# Fitting an antibody Fv to a LytTR domain

## The surface and the starting design

The binder covers a patch of strands and loops where aromatic and aliphatic side chains lie among polar and charged ones. This surface belongs to a LytTR family DNA-binding domain-containing protein from Eubacteriales, and the binder is an antibody Fv.

Target sequence: MQTGFGSFFENDLCLPAHKFPINVNRTIILLDIRQIVYIETCCRSCIIHTVSRDYTENQLLGEYEKRLSSCGFYRIHKSYLINLNYISEMFPWANNSMAVKMQGFEKEILPVGREKIKQFKQIIGV

Starting design: VH: EVQLQQSGAELVKPGASVKLSCTSSGFTSTKALIQWVKQRPEEGLEWIGRIDRVLDDIKYDPKFQGKATITVDTSSNTAYLQLNSLTSEDTALYYCTRMEYENGQQYEYWGQGTLVTVSA VL: DIQMTQSPASLSASVGETVTITCRASGNIEGWLSWFQQKQGKSPQLLVYSASNLADGVPSRFSGSGSGTQYSLKINSLQPEDFGTYYCQHNYDDPWTFGGGTKLEIK

The predicted pose of the binder on its target:
């Protein structure tokens, strides 16, 4: 899916009521997928970064990728799954690599895996 | 404003080890790309290695493998360069650098350098 | 490993002249090239990154160009403060390497 227009990616069309259940300490939390900015691995867990707060779930990043890839999310790196609607910058990094910054998380530089760069550029339209 | 403050000059004997520090302040990114650079008197710049917290790896020029060890203490925002088995060839000025990206612009900051003198 | 051959090793020029310094890479570095200026007794300073992007605060008389294996730094209308030593560096692949430097002296 590739556009050059304002709403690039349809977060809200792929799940009922835009809800994405996660399990945090035996509590089911229903996240609004439009509020999820990116997800990263941390040890044996994933940290889900949203516009308001972080959540930690004992889950593999690949499972989020399966559930969210049709919802405007893309796996840019073995450790990062991003919501394409929240990319604020994409720029060259060292060692023939690329990086992105996500809206609201401008202190974090997220790498794009070398094998992902070509496809990622096509998706973004660059 | 980003600043890199390096540790003071070292006068050491052959065979010893030394650990140099490079403390960052005022930075905008939580993860750093830091390189260490050697410059012997009246000579050019020589790359020692880098630690990349974005790509999560450490690399050295083969000439420094076993000679140099780069580490980072994130709680103090300090990078270290340890040099082992010092010889007169290690007498040089040692720089650290930090790469930053902000508002569409790349920055590269250099510390003031630490002089290491190896004398018998 | 990619080696950088920088030329000339030294260069004499007068204030007001235009000079060009070149770096040749032994393999394609796809624009992952920076230029640095080092004045006597000082730390190097970034002039150009990504082959052609001028670093913040650098005068517009400096410009970088090139692609593939051939890169140049051009200094238009030399000023007294431009004399010093210039280095290129690639960061395309490990190990990163510097060019041998170009000492720019007043004629």
């Amino acid at each position: 899916m590739q556009t050059g227009f304002g709403s690039f990616f349809e977060n809200d069309l792929c799940l009922p009521a835009h809800k994405f259940p996660i399990n945090v300490n035996r509590t089911i939390i229903l996240l609004d997928i439009r509020q999820i900015v990116y997800i990263e691995t941390c040890c044996r867990s994933c940290i889900i970064h949203t516009v308001s707060r972080d959540y930690t779930e004992n889950q593999l990043l690949g499972e989020y990728e399966k559930r969210l890839s049709s919802c405007g999310f893309y796996r840019i790196h073995k450790s990062y799954l991003i919501n394409l609607n929240y990319i604020s910058e994409m720029f060259p990094w060292a060692n023939n690599s690329m990086a992105v910054k996500m809206q609201g998380f401008e202190k974090e530089i997220l790498p794009v895996g070398r094998e992902k760069i070509k496809q990622f550029k096509q998706i973004i339209g660059v | 404003e980003v600043q890199l403050q390096q540790s003071g000059a070292e006068l050491v004997k052959p065979g010893a080890s030394v650990k140099l520090s490079c403390t960052s302040s005022g930075f905008t990114s939580t993860k750093a790309l830091i390189q260490w650079v050697k410059q012997r008197p009246e000579e050019g710049l020589e790359w020692i290695g880098r630690i990349d917290r974005v790509l999560d790896d450490i690399k050295y020029d083969p000439k420094f493998q076993g000679k140099a060890t780069i580490t980072v203490d994130t709680s103090s925002n300090t990078a270290y360069l340890q040099l082992n088995s010092l010889t007169s060839e290690d007498t040089a000025l040692y720089y650290c650098t930090r790469m930053e990206y902000e508002n569409g612009q790349q920055y590269e900051y250099w510390g003031q350098g630490t002089l290491v003198t190896v004398s018998a | 490993d990619i080696q950088m051959t920088q030329s000339p090793a030294s260069l004499s020029a007068s204030v007001g002249e235009t000079v060009t310094i070149t770096c040749r890479a032994s393999g394609n570095i796809e624009g992952w090239l920076s230029w640095f200026q080092q004045k006597q007794g000082k730390s190097p300073q970034l002039l150009v990154y990504s082959a052609s992007n001028l670093a913040d605060g650098v005068p517009s008389r400096f410009s970088g160009s090139g692609s593939g294996t051939q890169y140049s730094l051009k200094i238009n209308s030399l000023q007294p403060e431009d004399f010093g030593t210039y280095y290129c560096q690639h960061n395309y692949d490990d190990p990163w390497t510097f060019g041998g430097g170009t000492k720019l002296e007043i004629k």

All structures and outcomes here come from computational prediction, and none is measured. Numbering runs sequentially along each chain. Binder residues are labelled heavy or light, and all others belong to the target.

At the start, the heavy chain surrounds Trp93 and reaches Tyr80, Phe91, Lys101 and the loop from Lys107 to Pro111. The light chain covers Pro92 through Asn96. Each candidate is made from the best design so far and compared with it.

## Heavy M99Y

Heavy Met99, in CDR-H3, rests against Trp93. Introduced into this binder, M99Y is predicted to be a neutral change for binding, and it is not kept.

The tyrosine finds no lasting partner on the target. Since the flexible methionine's contact goes at no evident cost, it probably contributes little.

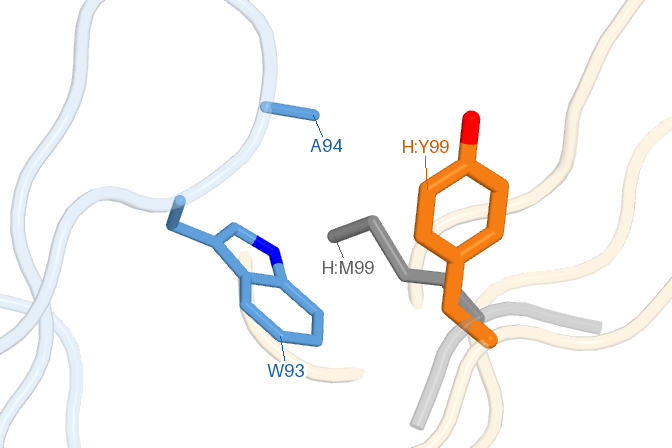
Heavy M99Y near Trp93 and Ala94, with the old side chain gray, the new one orange and target residues blue. Each close-up shows one of several predicted models, with close polar atoms joined by dashes; the discussion ignores those that don't recur across predictions.

## Light Y92E

Light Tyr92, in CDR-L3, lies against Asn96, and their backbones share a hydrogen bond. The predicted grip of the Y92E variant on the target loosens, so tyrosine stays.

Glutamate keeps the backbone bond but loses the packing. Nearby, light Trp32 trades its bond to the Trp93 backbone for other contacts, and light Asn91 leaves Ala94. Adding a charge to an already acidic loop may disturb its fit.

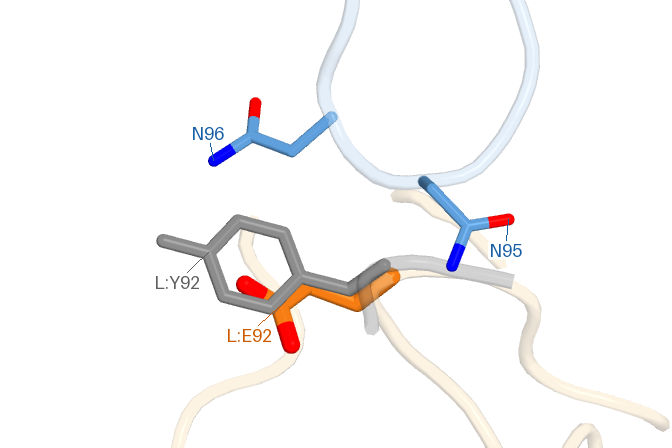
Light Y92E beside Asn95 and Asn96.

## Light N91V

Light Asn91 touches Ala94 and bonds backbone to backbone with Asn95. For N91V, the computed call is worse, and the replacement is dropped.

The backbone bond survives, but the Ala94 contact disappears. Valine branches close to the main chain and may fit this space poorly, even though its hydrophobicity would seem to suit an alanine.

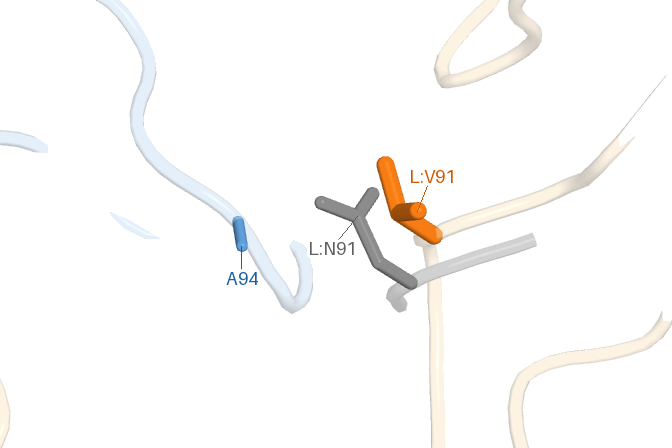
Light N91V beside Ala94.

## Heavy R50L and E102D

Heavy Arg50, in CDR-H2, hydrogen-bonds to Asn95, while heavy Glu102 only grazes Lys101. The modeled complex suggests that R50L with E102D loosens binding relative to the best design so far. Neither is kept.

Leucine cannot supply the hydrogen bond, and aspartate remains at the fringe of Lys101. Several neighboring contacts also rearrange. The lost Asn95 bond is a plausible cause, but the two replacements cannot be judged separately.

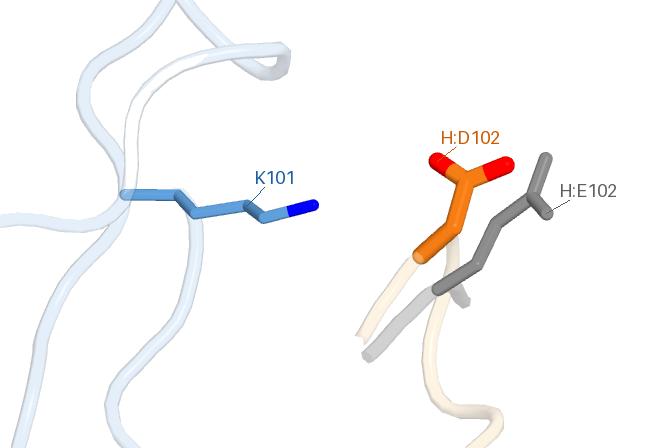
Heavy E102D near Lys101.

## Light E30R

Light Glu30, in CDR-L1, brushes Asn96. Introduced into this binder, E30R is a predicted setback for binding, so glutamate stays.

Arginine makes no sustained contact. Across the interface, heavy Thr30 loses its hydrogen bonds to Lys107 and Glu108, while heavy Ser29 gains one to Glu108. Reversing the charge may shift the whole pose, though the local contacts do not show how.

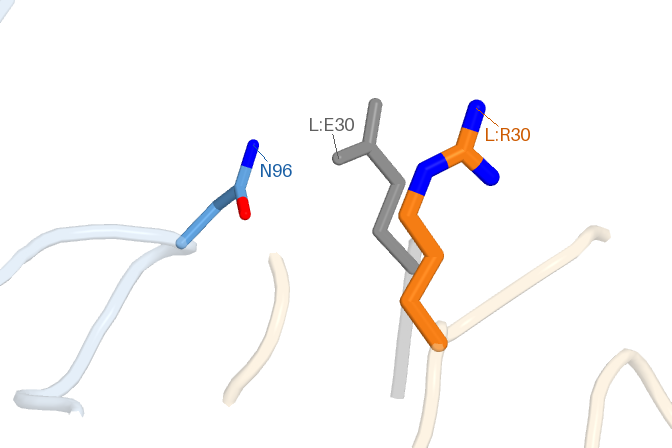
Light E30R near Asn96.

## Light D93S and W96S

Light Asp93 lies at the edge of Asn95. Light Trp96 presses against Ala94 and Asn95 and hydrogen-bonds to the latter. With D93S and W96S together, the modeled grip loosens, and the pair is discarded.

Light Ser93 remains peripheral, light Ser96 falls out of contact, and light Trp32 loses Ala94. Removing the large indole, which offers both surface and a hydrogen-bond donor, is the likelier cause, although this candidate does not isolate it.

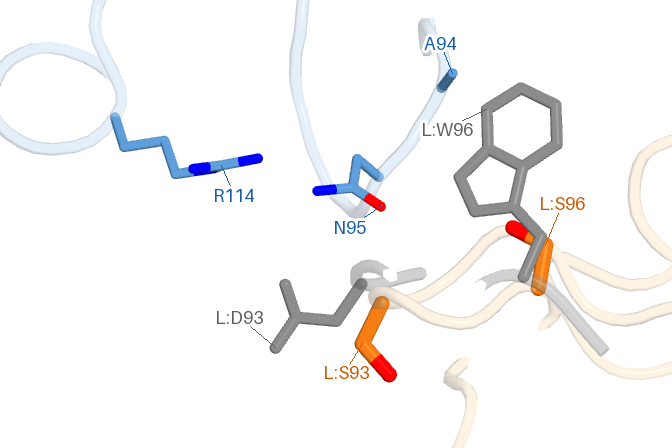
Light W96S and D93S with Ala94, Asn95 and Arg114.

## Heavy Y101S

Heavy Tyr101, in CDR-H3, sits against Phe91 and hydrogen-bonds through its backbone to Lys101. For Y101S, the predicted call is no difference, and the starting design remains the best design so far.

Serine preserves both interactions. The tyrosine ring therefore seems to add little here: a large residue at an interface does not necessarily use its whole side chain.

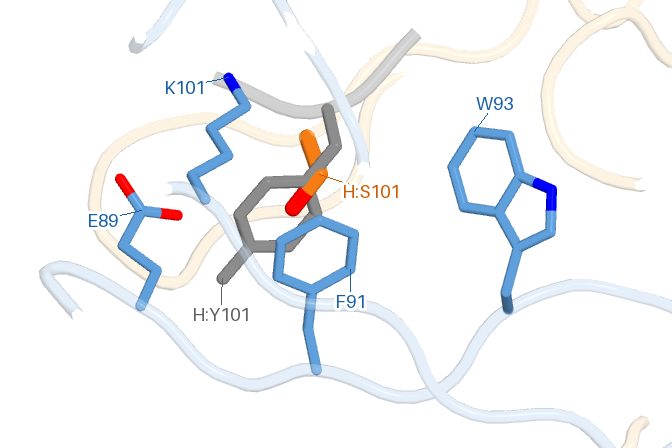
Heavy Y101S with Glu89, Phe91, Trp93 and Lys101.

## Light D93E

This candidate lengthens light Asp93, which only skims Asn95, by one methylene. The modeled complex suggests that D93E tightens binding, and it is carried forward into the best design so far.

Glutamate still only skims Asn95, while heavy Leu55 gains contact with Ser97. A small adjustment of the pose is possible, but the contacts do not really explain the gain.

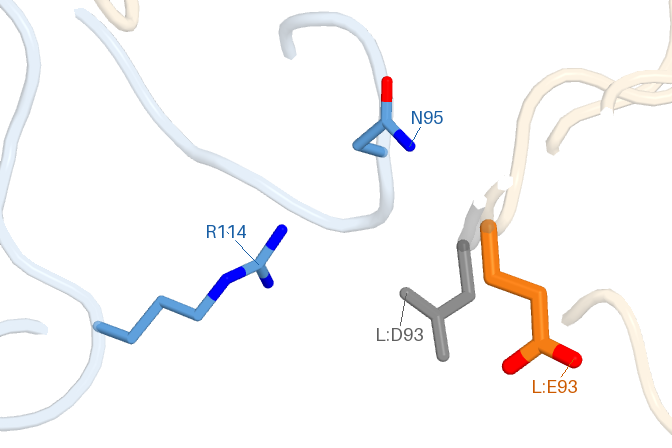
Light D93E with Asn95 and Arg114.

## Heavy D52I

Heavy Asp52, in CDR-H2, hydrogen-bonds to Trp93. Introduced into this binder, D52I is a large setback for predicted binding and is rejected.

The complex has no reliable predicted arrangement, so new contacts cannot be read. A carboxylate can accept a hydrogen bond from the indole NH, whereas isoleucine cannot. That bond may help position the binder.

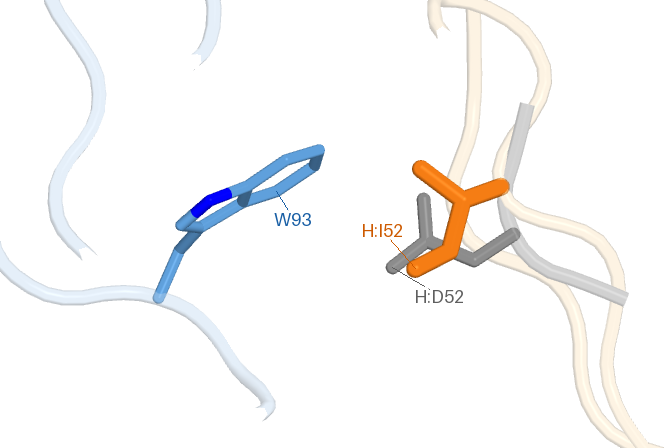
Heavy D52I beside Trp93.

## Heavy Y101H

Heavy Tyr101, with its Phe91 contact and backbone bond to Lys101, now becomes histidine. The computed grip of the Y101H variant tightens, and the replacement joins light D93E in the best design so far.

Histidine keeps both interactions and adds a hydrogen bond to Glu89. The backbone of heavy Asn103 also bonds to Glu89. Since serine merely matches tyrosine, the advantage probably comes from an imidazole donor placed within reach of this carboxylate.

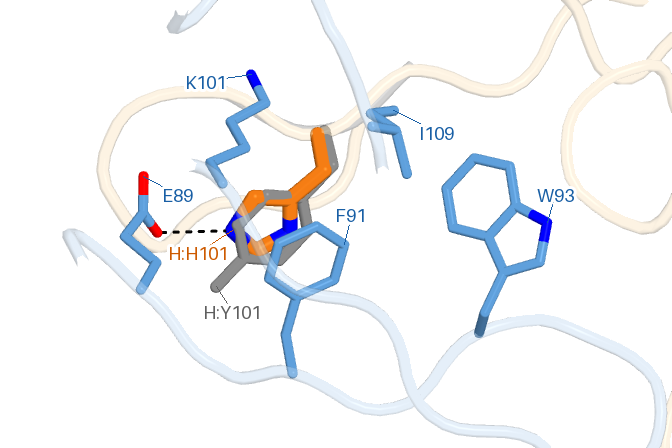
Heavy Y101H with Glu89, Phe91, Trp93, Lys101 and Ile109.

## Heavy G104E

In the best design so far, heavy Gly104 also hydrogen-bonds to Glu89 through its backbone. For G104E, the computed call is worse, so glycine stays.

The backbone bond persists, but the new carboxylate sits close to that of Glu89. Repulsion between the two negative charges is the likely cost.

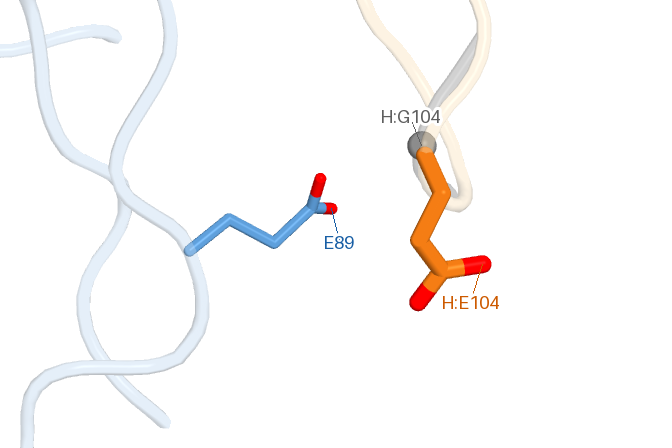
Heavy G104E beside Glu89.

## Light D94A

Light Asp94, in CDR-L3, hydrogen-bonds to Asn95. The modeled complex suggests that D94A greatly loosens binding, and it is not kept.

Alanine bonds to Asn95 only through its backbone, and added contact between light Trp96 and Asn95 does not compensate. The carboxylate, a good acceptor for an asparagine amide, appears hard to spare.

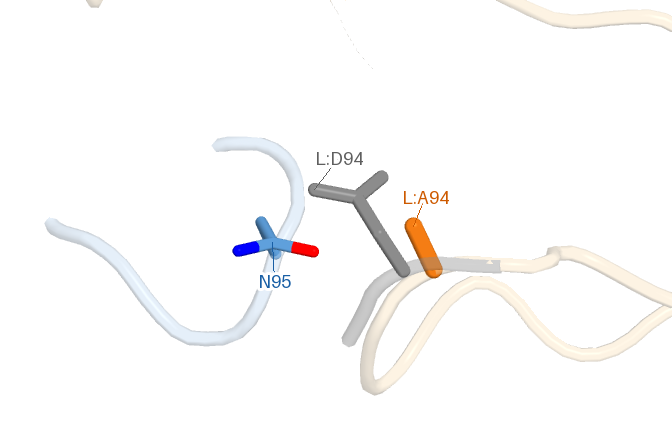
Light D94A beside Asn95.

## Heavy F27R and L55F

Heavy Phe27, in CDR-H1, grazes Lys107, and heavy Leu55, in CDR-H2, lies against Trp93 and Ser97. Introduced together, F27R and L55F are a predicted improvement for binding. Both enter the best design so far.

Phenylalanine keeps the leucine's contacts and extends to Pro111, while arginine makes glancing contact with Glu106. A ring against proline is favorable chemistry, and so is a positive charge near glutamate. Either replacement, or both, could account for the gain.

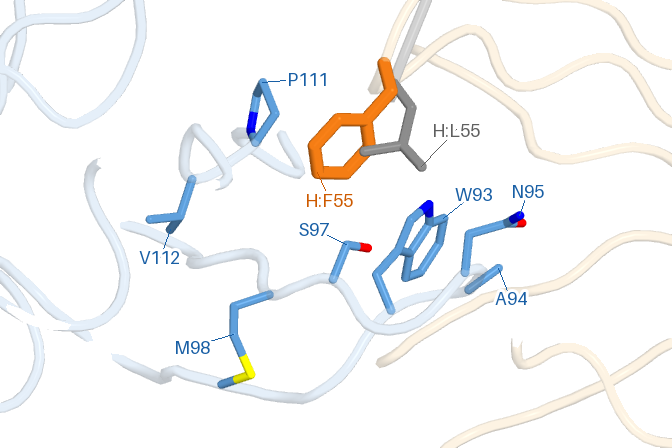
Heavy L55F among target residues including Trp93, Ser97 and Pro111.

## Heavy N103L and light Y92V

Heavy Asn103 bonds through its backbone to Glu89, and light Tyr92 has its packing and backbone bond with Asn96. With N103L and Y92V, the predicted grip neither tightens nor loosens, and the pair is set aside.

Leucine retains the Glu89 bond, which needs no particular side chain. Valine only brushes Asn95 and Asn96, but light Trp32 gains a hydrogen bond to Asn96. Unless the replacements offset each other, the tyrosine is dispensable, which suggests that the earlier Y92E suffers more from its charge than from the missing ring.

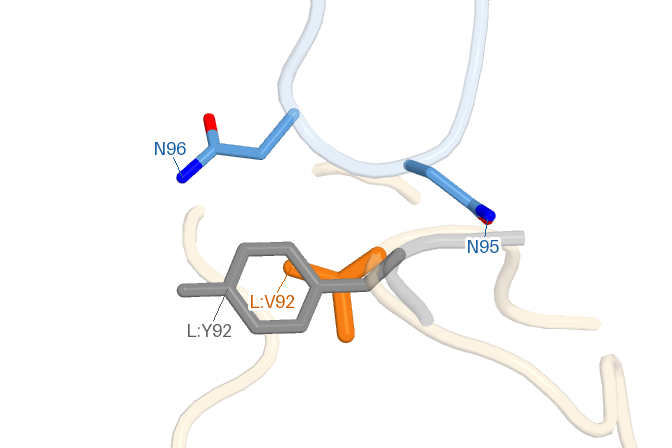
Light Y92V beside Asn95 and Asn96.

## Heavy D52L

Heavy Asp52, the hydrogen-bond partner of Trp93, now becomes leucine. For D52L, the computed call is much worse, and aspartate stays.

Leucine does not settle against the target, and heavy Val54 loses Trp93, Ile109 and Pro111. New interactions, including a salt bridge from heavy Lys31 to Glu108, do not make up for this. Together with D52I, this suggests that the aspartate holds CDR-H2 in position for its neighbors to pack.

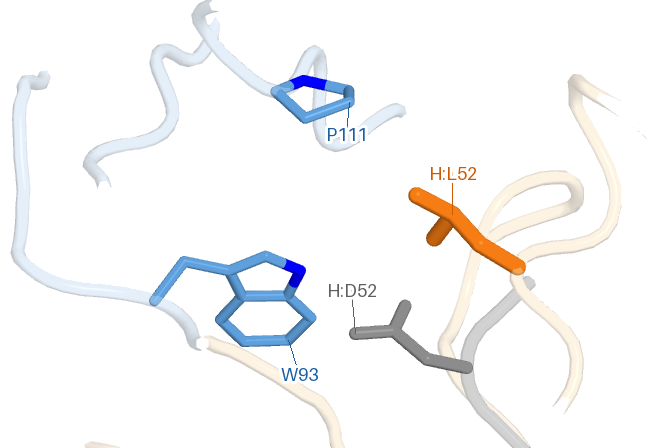
Heavy D52L with Trp93 and Pro111.

## Heavy R27G and F55W

Heavy Arg27 sits at the margin of Glu106, and heavy Phe55 touches Trp93, Ser97 and Pro111. The modeled complex suggests that R27G with F55W loosens binding, so neither is adopted.

Glycine is out of contact. Tryptophan hydrogen-bonds to Ser97, keeps Pro111 and reaches Val112 and Gly113, but it leaves Trp93. The larger ring may be trading a valuable contact for lesser ones, though losing the arginine could matter too.

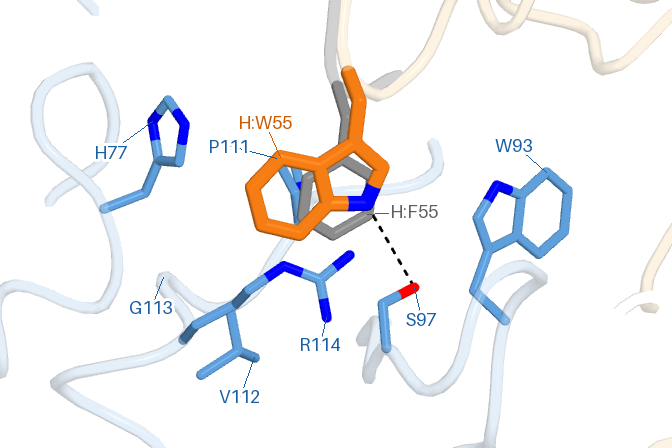
Heavy F55W among target residues including Trp93, Ser97, Pro111, Val112 and Gly113.

## Heavy G104A

Heavy Gly104, whose backbone bonds to Glu89, now gains a methyl group. Introduced into this binder, G104A is expected to be a neutral change for binding, and it is not kept.

The bond remains. A small uncharged side chain seems to fit, which supports charge as the problem with G104E, although glutamate is also bulkier.

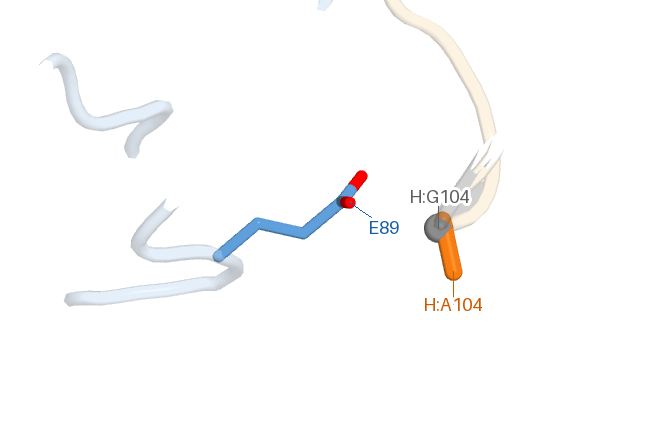
Heavy G104A beside Glu89.

## The resulting design

The overall best carries heavy F27R, L55F and Y101H with light D93E. Its predicted binding is far better than that of the starting design, and its interface is modeled with confidence.

Final design: VH: EVQLQQSGAELVKPGASVKLSCTSSGRTSTKALIQWVKQRPEEGLEWIGRIDRVFDDIKYDPKFQGKATITVDTSSNTAYLQLNSLTSEDTALYYCTRMEHENGQQYEYWGQGTLVTVSA VL: DIQMTQSPASLSASVGETVTITCRASGNIEGWLSWFQQKQGKSPQLLVYSASNLADGVPSRFSGSGSGTQYSLKINSLQPEDFGTYYCQHNYEDPWTFGGGTKLEIK

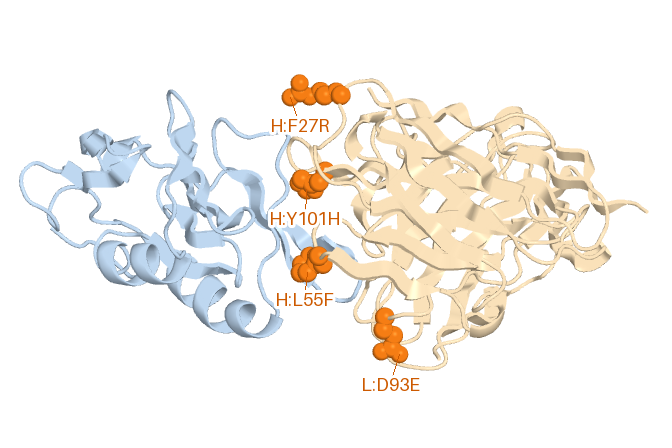
The whole final complex, with the target pale blue, the binder pale orange and side chains that differ from the start as orange spheres.

## What this target wants from a binder

The predictions favor precise polar partners for Trp93 and Asn95, supplied by aspartates at heavy 52 and light 94. The nonpolar replacements tried at these positions bring the largest predicted losses.

Around these anchors, the predictions favor close packing. Heavy Val54 and Phe55 cover Trp93 and Pro111, while light Trp32, Asn91 and Trp96 enclose Ala94 and bond to its neighbors. Support for heavy Phe55 and Arg27, and for light Trp96, comes only from paired replacements.

At Glu89, the predictions favor hydrogen-bond donors: histidine at heavy 101 and the backbone of heavy 103 and 104, with a small uncharged residue at 104. They also favor glutamate at light 93, for unclear reasons, while heavy 99 tolerates tyrosine.

The predictions argue against an acidic side chain at heavy 104 or light 92, arginine at light 30 and valine at light 91. They also advise caution with extra bulk at heavy 55 that pulls the side chain away from Trp93.